Engineer: The target is a Flavobacterium thioredoxin-dependent peroxiredoxin: MIFTKITENTMPTLQEQIKALNEQLATQVPLETLMNFQHSITDLQATYSEKDTVKIGASFPEFELTDPSGQTIRLQDVHTEEKLIIAFFRGSWCPYCNLELQALEKALPLFHAKKSRLIAISPQKPVYNDNLQQTHRLSFPLLTDSENKLAQQLGITFRLQDFVRPHYQQLGIQLEDFNADSSGILPIPAIFVIDRNALIRYIYLDPDYRNRIEIATLTAQL

The starting minibinder, of 63 residues, is: MSEPARRFVEFQYRLFAPLYEALMKFLDDNADGDDDDADDAREYFADYFANYFKHLFAWGRRH

The predicted pose of the binder on its target:
């Protein structure tokens, strides 16, 4: 039954793509690096507290974010339909984010059919959002949350741990090059769905950055 | 190309190139000769990954 549905759908799911990504990552980096990546995840799972995180039913905060051209974008500029999907991602350097953004682009017709629009938010400089849009041919807004101000209001941030930073650097990832600040703060990848009154109807948030919402699950929330 | 940029480009390429190859094999293994949707998907992803790697290497040259 599941095998038949996969063959009737000629496209692998986001979860299948992530599984392959995890297998490939395990062959590309030293064991020590994998162990520190795992430790970074388990440390965040142990230290993250949901009590400071915004709740379903709350109003989504007003914001002023920057688009790839440098223009200021407010919530009202993008909240033009019955629902708005708001995806927080870590940055263009994150392979899981790249797979997620591609999957979201492919899913846009499903979202539009349910009177829903999509934006994605990260702390990365506008120039990297512009490059990311060109690289993946994205047709939805990518917005810069400078210094993670919005993500911090939502209670979805953490500081990347000092012990894992050398392993990021070995892969050519220096967060300050992408994010125009040296704090090391990142959003935990998250999906919010807000209604026409900007009330939060759904939250997906997982401290394990390797996990992303299934497209079918997200679509069911619209 | 700076050393960090070279490491980044090598990491991304070595990670995504095998994923692209696996995707193309999946689409080939699941295509019927008359399946236009499968052919459209193959064409889309072939062009998508060519564009992805083009932008990755261009980024590396600038940094």
């Amino acid at each position: 039954m599941i095998f038949t549905k996969i063959t009737e759908n000629t496209m692998p799911t986001l979860q299948e793509q992530i599984k392959a990504l995890n297998e490939q990552l395990a062959t590309q980096v030293p064991l020590e690096t994998l162990m520190n990546f795992q430790h970074s995840i388990t440390d965040l799972q142990a230290t993250y507290s949901e009590k400071d995180t915004v709740k379903i039913g709350a109003s989504f905060p007003e914001f002023e974010l920057t688009d790839p051209s440098g223009q200021t974008i407010r919530l009202q500029d993008v909240h033009t339909e019955e629902k708005l999907i708001i995806a927080f991602f870590r940055g263009s350097w994150c392979p899981y984010c790249n797979l997620e953004l591609q999957a979201l682009e492919k899913a846009l017709p499903l979202f539009h059919a349910k009177k829903s629009r999509l934006i994605a938010i990260s702390p990365q400089k506008p120039v990297y959002n512009d490059n990311l849009q060109q690289t993946h041919r994205l047709s939805f807004p990518l917005l810069t949350d400078s210094e993670n101000k919005l993500a911090q209001q939502l209670g979805i941030t953490f500081r990347l741990q000092d012990f894992v930073r050398p392993h990021y650097q070995q892969l050519g990832i220096q967060l300050e090059d992408f994010n125009a600040d040296s704090s090391g703060i990142l959003p935990i990848p998250a999906i919010f769905v807000i209604d026409r009154n900007a009330l939060i109807r759904y939250i997906y948030l997982d401290p394990d950055y390797r996990n992303r919402i299934e497209i079918a699950t997200l679509t069911a929330q619209l | 190309m700076s050393e960090p940029a070279r490491r980044f480009v090598e990491f991304q390429y070595r990670l995504f190139a095998p994923l692209y190859e696996a995707l193309m094999k999946f689409l080939d293994d699941n295509a019927d000769g008359d399946d236009d949707d499968a052919d459209d998907a193959r064409e889309y992803f072939a062009d998508y990954f060519a564009n992805y790697f083009k932008h990755l290497f261009a980024w590396g040259r600038r940094h």

Where do they meet?

Analyst: Binder helix 1 lies against target L21, L25, W93, P95 and L171, while helix 2 reaches target M11, Q102 and Q134 to R137. All structures and binding outcomes here are computed predictions, not measurements.

Engineer: Is binding lower or higher after binder substitutions Y to Q at position 48 and Y to S at 52?

Analyst: Predicted binding is far lower, so the start remains the current lead. Both smaller, polar residues only graze target H136, and the hydrogen bond to it disappears. Neither can be blamed alone.

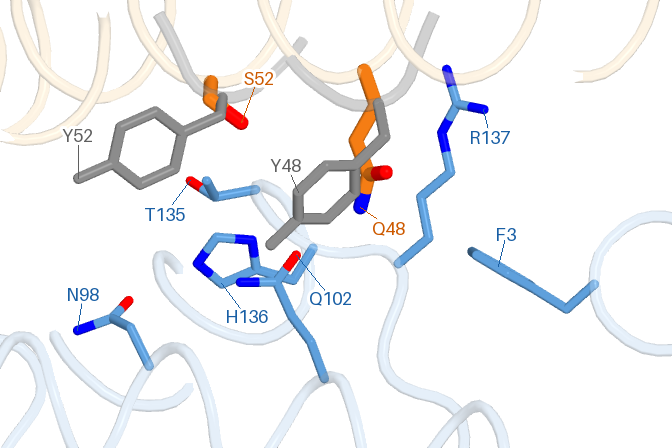
Y to Q at 48 and Y to S at 52 (old gray, new orange), with target Q102, T135 and H136 (blue). Throughout, dashed lines are the polar contacts of just the one model drawn; the description keeps to bonds found in a majority of the models.

Engineer: Is the candidate with Y to I at position 48 worse?

Analyst: No, it is predicted better and becomes the lead. Isoleucine gives up target H136 but keeps Q102, while binder L19 gains target L99. The tyrosine's hydrogen bond appears dispensable.

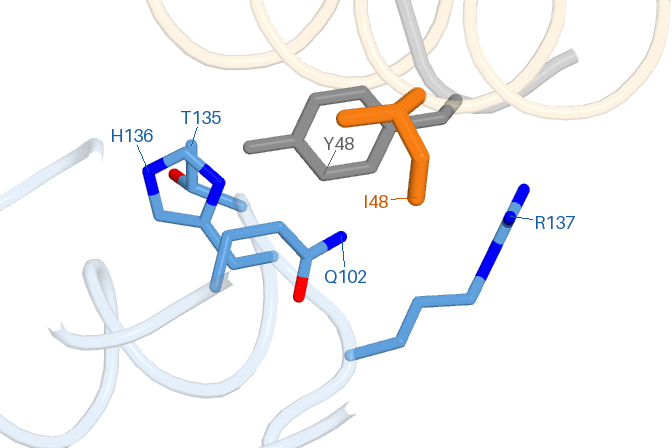
Y to I at 48, with target Q102 and H136.

Engineer: Is L to Y at position 15 favorable or unfavorable?

Analyst: Strongly unfavorable in the prediction. Leucine nestles among target L21, Q24, L25 and P95; tyrosine keeps only L25, and binder R14 loses its hydrogen bond to target Q28. The ring probably fits this hollow poorly.

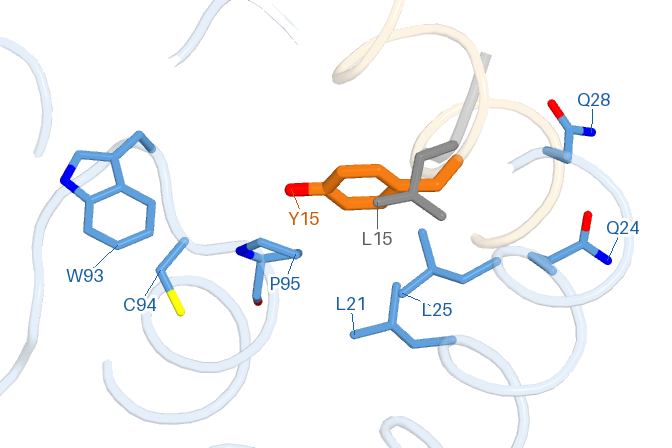
L to Y at 15, with target L21, L25 and P95.

Engineer: Could you say whether F to Y at position 45 helps?

Analyst: It is predicted neutral and is not kept. The ring still covers target M11 and P12, and a new hydrogen bond to target Q17 brings no evident benefit.

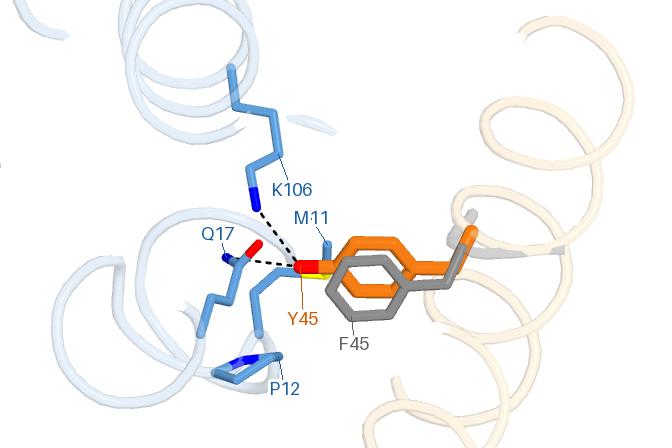
F to Y at 45, with target M11, P12 and Q17.

Engineer: How would R to V at position 14 with L to G at 15 fare?

Analyst: Likely far worse. The model cannot place this binder reliably, so its contacts are unknown. Losing arginine's bond to target Q28, removing leucine's bulk or loosening the helix with glycine could each contribute.

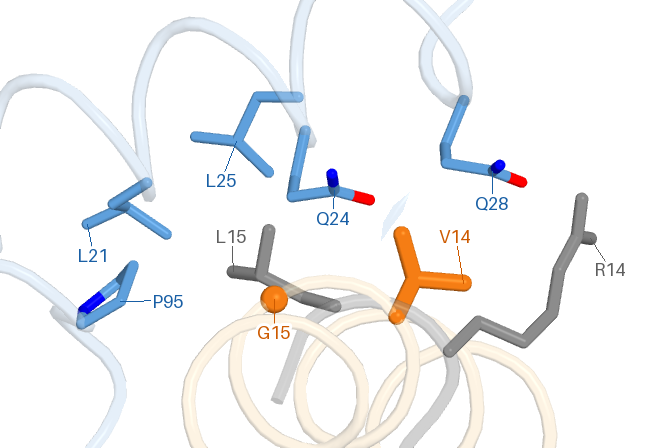
R to V at 14 and L to G at 15, with target L25 and Q28.

Engineer: Does binding fall or rise with L to V at position 23 and W to L at 59?

Analyst: It is predicted to fall sharply. The shorter valine loses target Q17 and only brushes P12, while leucine at 59 meets target Y128 and N131. Their effects cannot be separated.

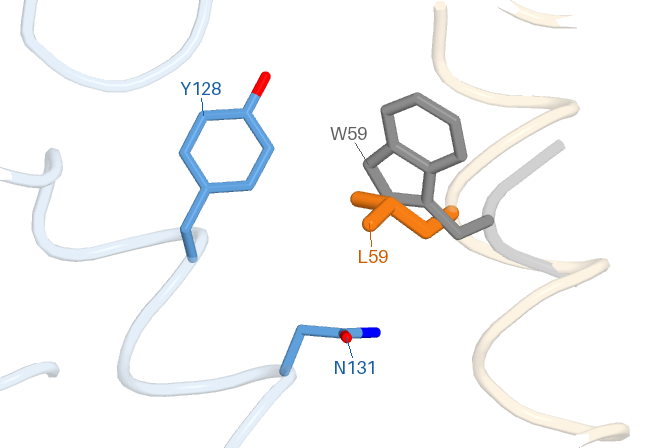
W to L at 59, with target Y128 and N131.

Engineer: Is L to T at position 19 worse than the current lead?

Analyst: No, it is predicted better and carries forward. Threonine keeps target A20 and L21 but releases L99, while binder F11, F16 and L23 gain contacts. A smaller residue may let helix 1 settle differently in this design.

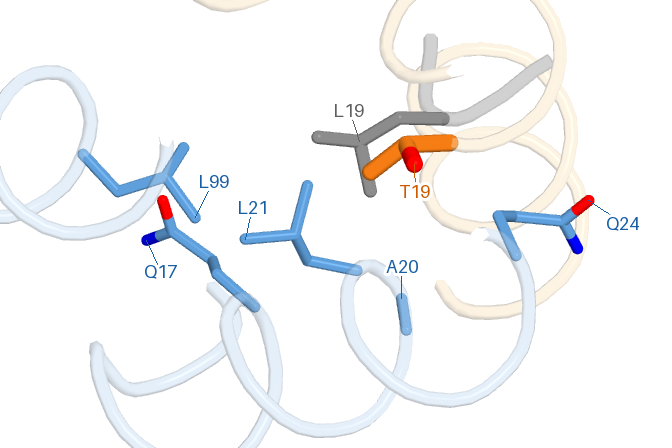
L to T at 19, with target A20, L21 and L99.

Engineer: State whether F to H at position 8 with D to V at 37 is favorable.

Analyst: It is predicted very unfavorable, with no dependable bound arrangement to explain why. In the lead, binder F8 lies against target W93, G172, I173 and F178, and binder D37 skims target E8 to T10.

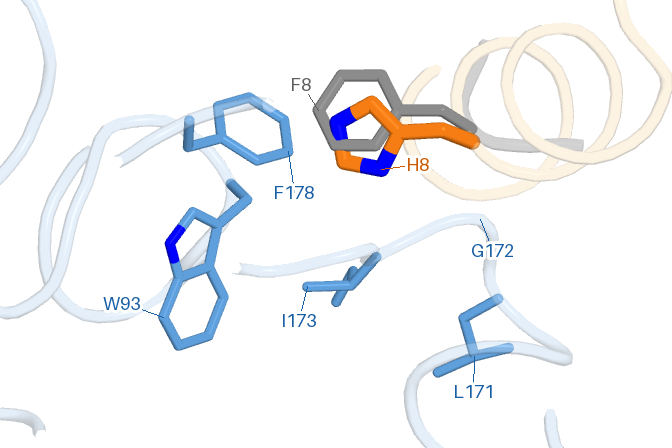
F to H at 8, with target W93, I173 and F178.

Engineer: Is Q to M at position 12 a helpful change?

Analyst: No, predicted binding is much weaker. Methionine touches target P95 but cannot replace glutamine's hydrogen bond to the target W93 backbone, suggesting that this polar link matters.

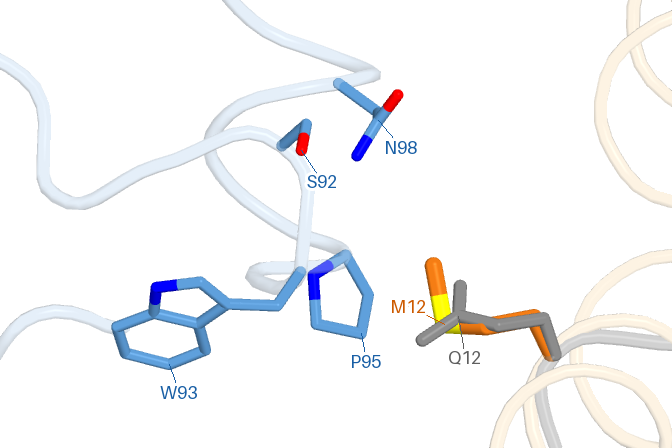
Q to M at 12, with target W93 and P95.

Engineer: How would A to S at position 41 with R to E at 62 compare?

Analyst: Likely on par, so the lead stands. Serine, also small, keeps target M11. Position 62 loses only a glancing touch on target N131.

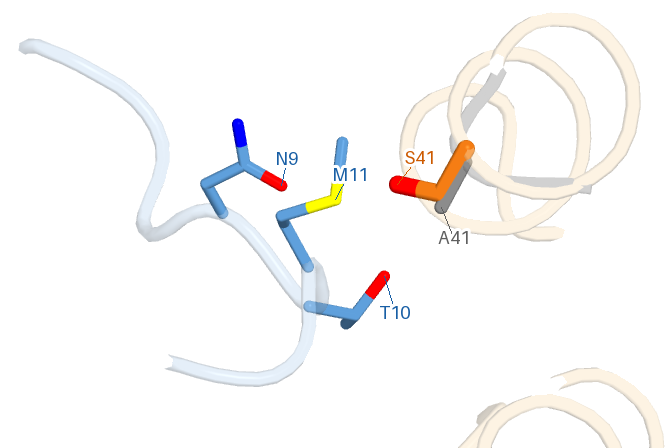
A to S at 41, with target M11.

Engineer: Is binding lower or higher after P to G at position 18 and L to I at 27?

Analyst: Predicted higher, and both are kept. Contact with target Q24 fades at 18, and isoleucine holds target P12 but loses T10. Binder R14 and L15 gain backbone hydrogen bonds to target Q28. Removing proline may relax the helix, though neither substitution is isolated.

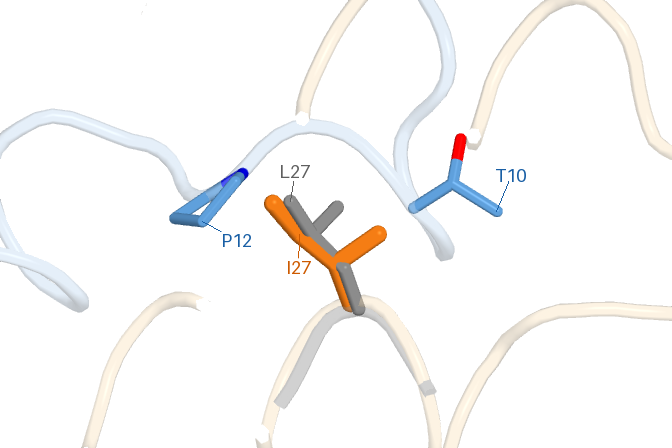
L to I at 27, with target T10 and P12.

Engineer: Is Y to F at position 52 worse?

Analyst: No, it is predicted comparable, leaving the lead unchanged. Either ring rests against target T135 and H136, so the hydroxyl seems unnecessary.

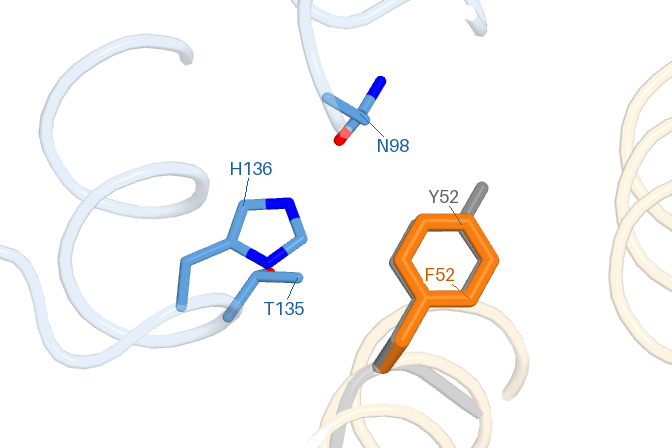
Y to F at 52, with target T135 and H136.

Engineer: Is R to K at position 7 with F to Y at 11 favorable or unfavorable?

Analyst: Neither in the prediction, and the lead stays. Lysine loses arginine's hydrogen bonds to the target backbone at Q169 and Q170, while tyrosine retains target L25 and L171 but not V29.

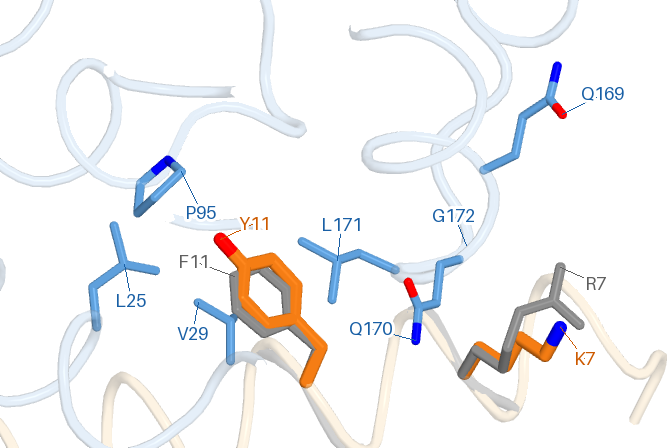
R to K at 7 and F to Y at 11, with target L25, Q169 and L171.

Engineer: Could you say whether F to H at position 8 helps on its own?

Analyst: It is predicted neutral and is not adopted. Histidine keeps target W93 and G172, losing I173 and F178. The earlier drop may therefore reflect valine at 37 or the pairing, although the lead has since changed.

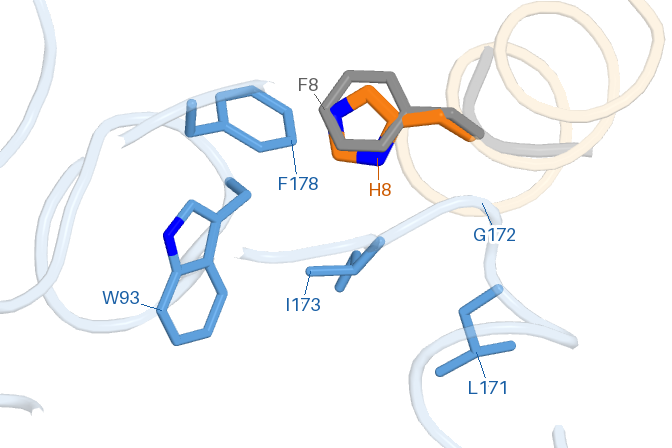
F to H at 8, with target W93 and G172.

Engineer: How would the binder fare with I to V at position 27?

Analyst: Likely level with the lead, which keeps isoleucine. The shorter branched side chain still reaches target P12.

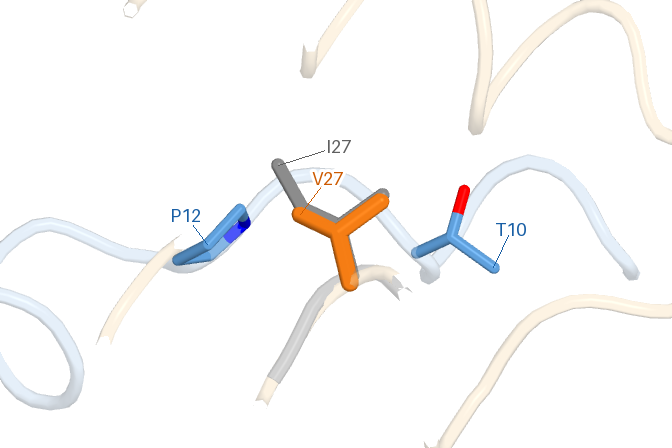
I to V at 27, with target T10 and P12.

Engineer: Does binding fall or rise with T to L at position 19 and I to L at 48?

Analyst: Predicted binding is essentially unchanged, so neither is kept. Position 19 regains target L99 as binder F16 loses it, and 48 keeps target Q102. Threonine's advantage may depend on context or be offset here.

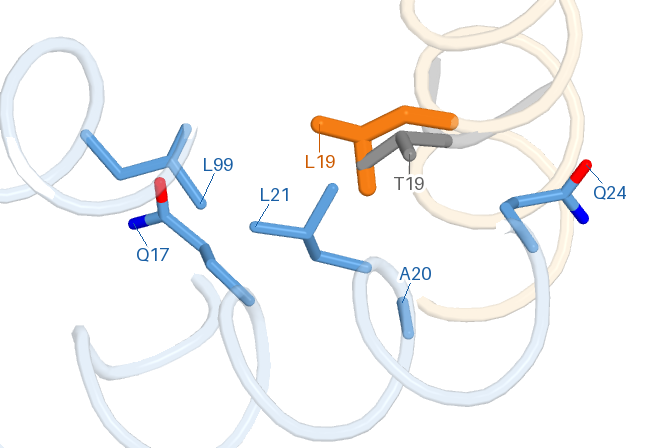
T to L at 19, with target A20, L21 and L99.

Engineer: Is the candidate with F to L at both positions 8 and 26 worse?

Analyst: No, it is predicted comparable, and the lead holds. Binder L8 loses the ring's contacts with target W93, I173 and F178 but forms a backbone hydrogen bond with target L171. Binder L26 still meets target P12 and E16.

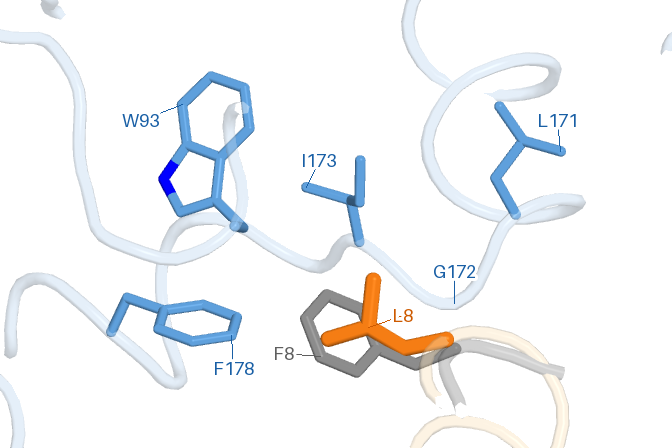
F to L at 8, with target W93, L171 and G172.

Engineer: State whether Y to F at position 44 is favorable.

Analyst: It looks neutral in the model and is not retained. Phenylalanine keeps target K106, losing M11 and the hydrogen bond to target Q102 at no apparent cost.

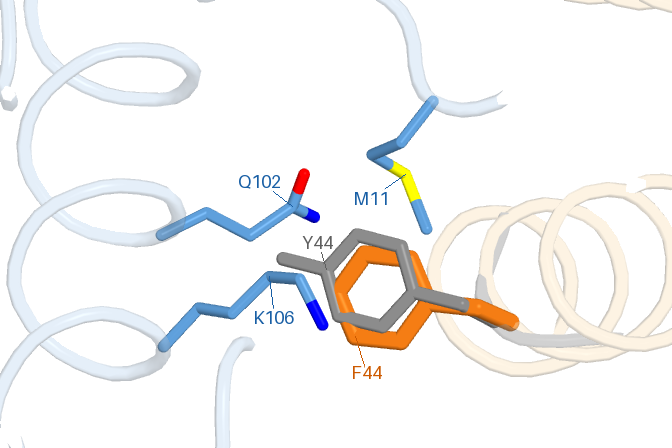
Y to F at 44, with target M11, Q102 and K106.

Engineer: Which candidate is best overall?

Analyst: The one carrying G18, T19, I27 and I48, predicted to bind far better than the start: MSEPARRFVEFQYRLFAGTYEALMKFIDDNADGDDDDADDAREYFADIFANYFKHLFAWGRRH

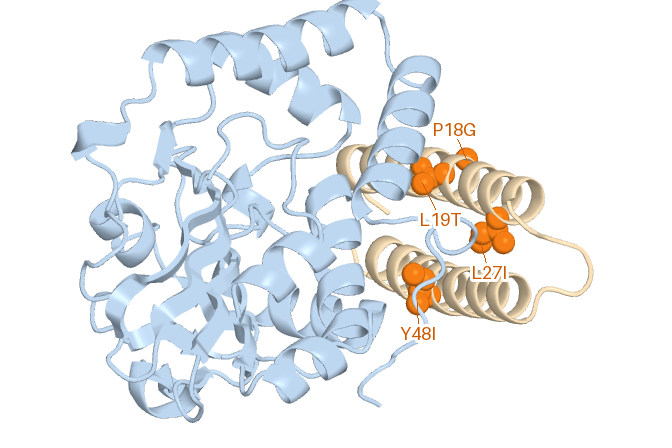
The final complex, target pale blue and binder pale orange, with side chains that differ from the start as orange spheres.

Engineer: What does this target want from a binder?

Analyst: On helix 1, the predictions favor leucine at 15 among target L21, L25 and P95, and glutamine at 12 for the target W93 backbone. Nonpolar binder F11, F16 and L23 extend that face. Threonine suits 19, perhaps depending on context, and G18 with I27 helps as a pair.

On helix 2, they favor isoleucine over tyrosine at 48 and accept either phenylalanine or tyrosine at 44, 45 and 52. Binder positions 7, 8, 26 and 41 also allow some variation.

They argue against tyrosine at 15 and methionine at 12, and against the binder pairs V14 with G15, V23 with L59, H8 with V37, and Q48 with S52.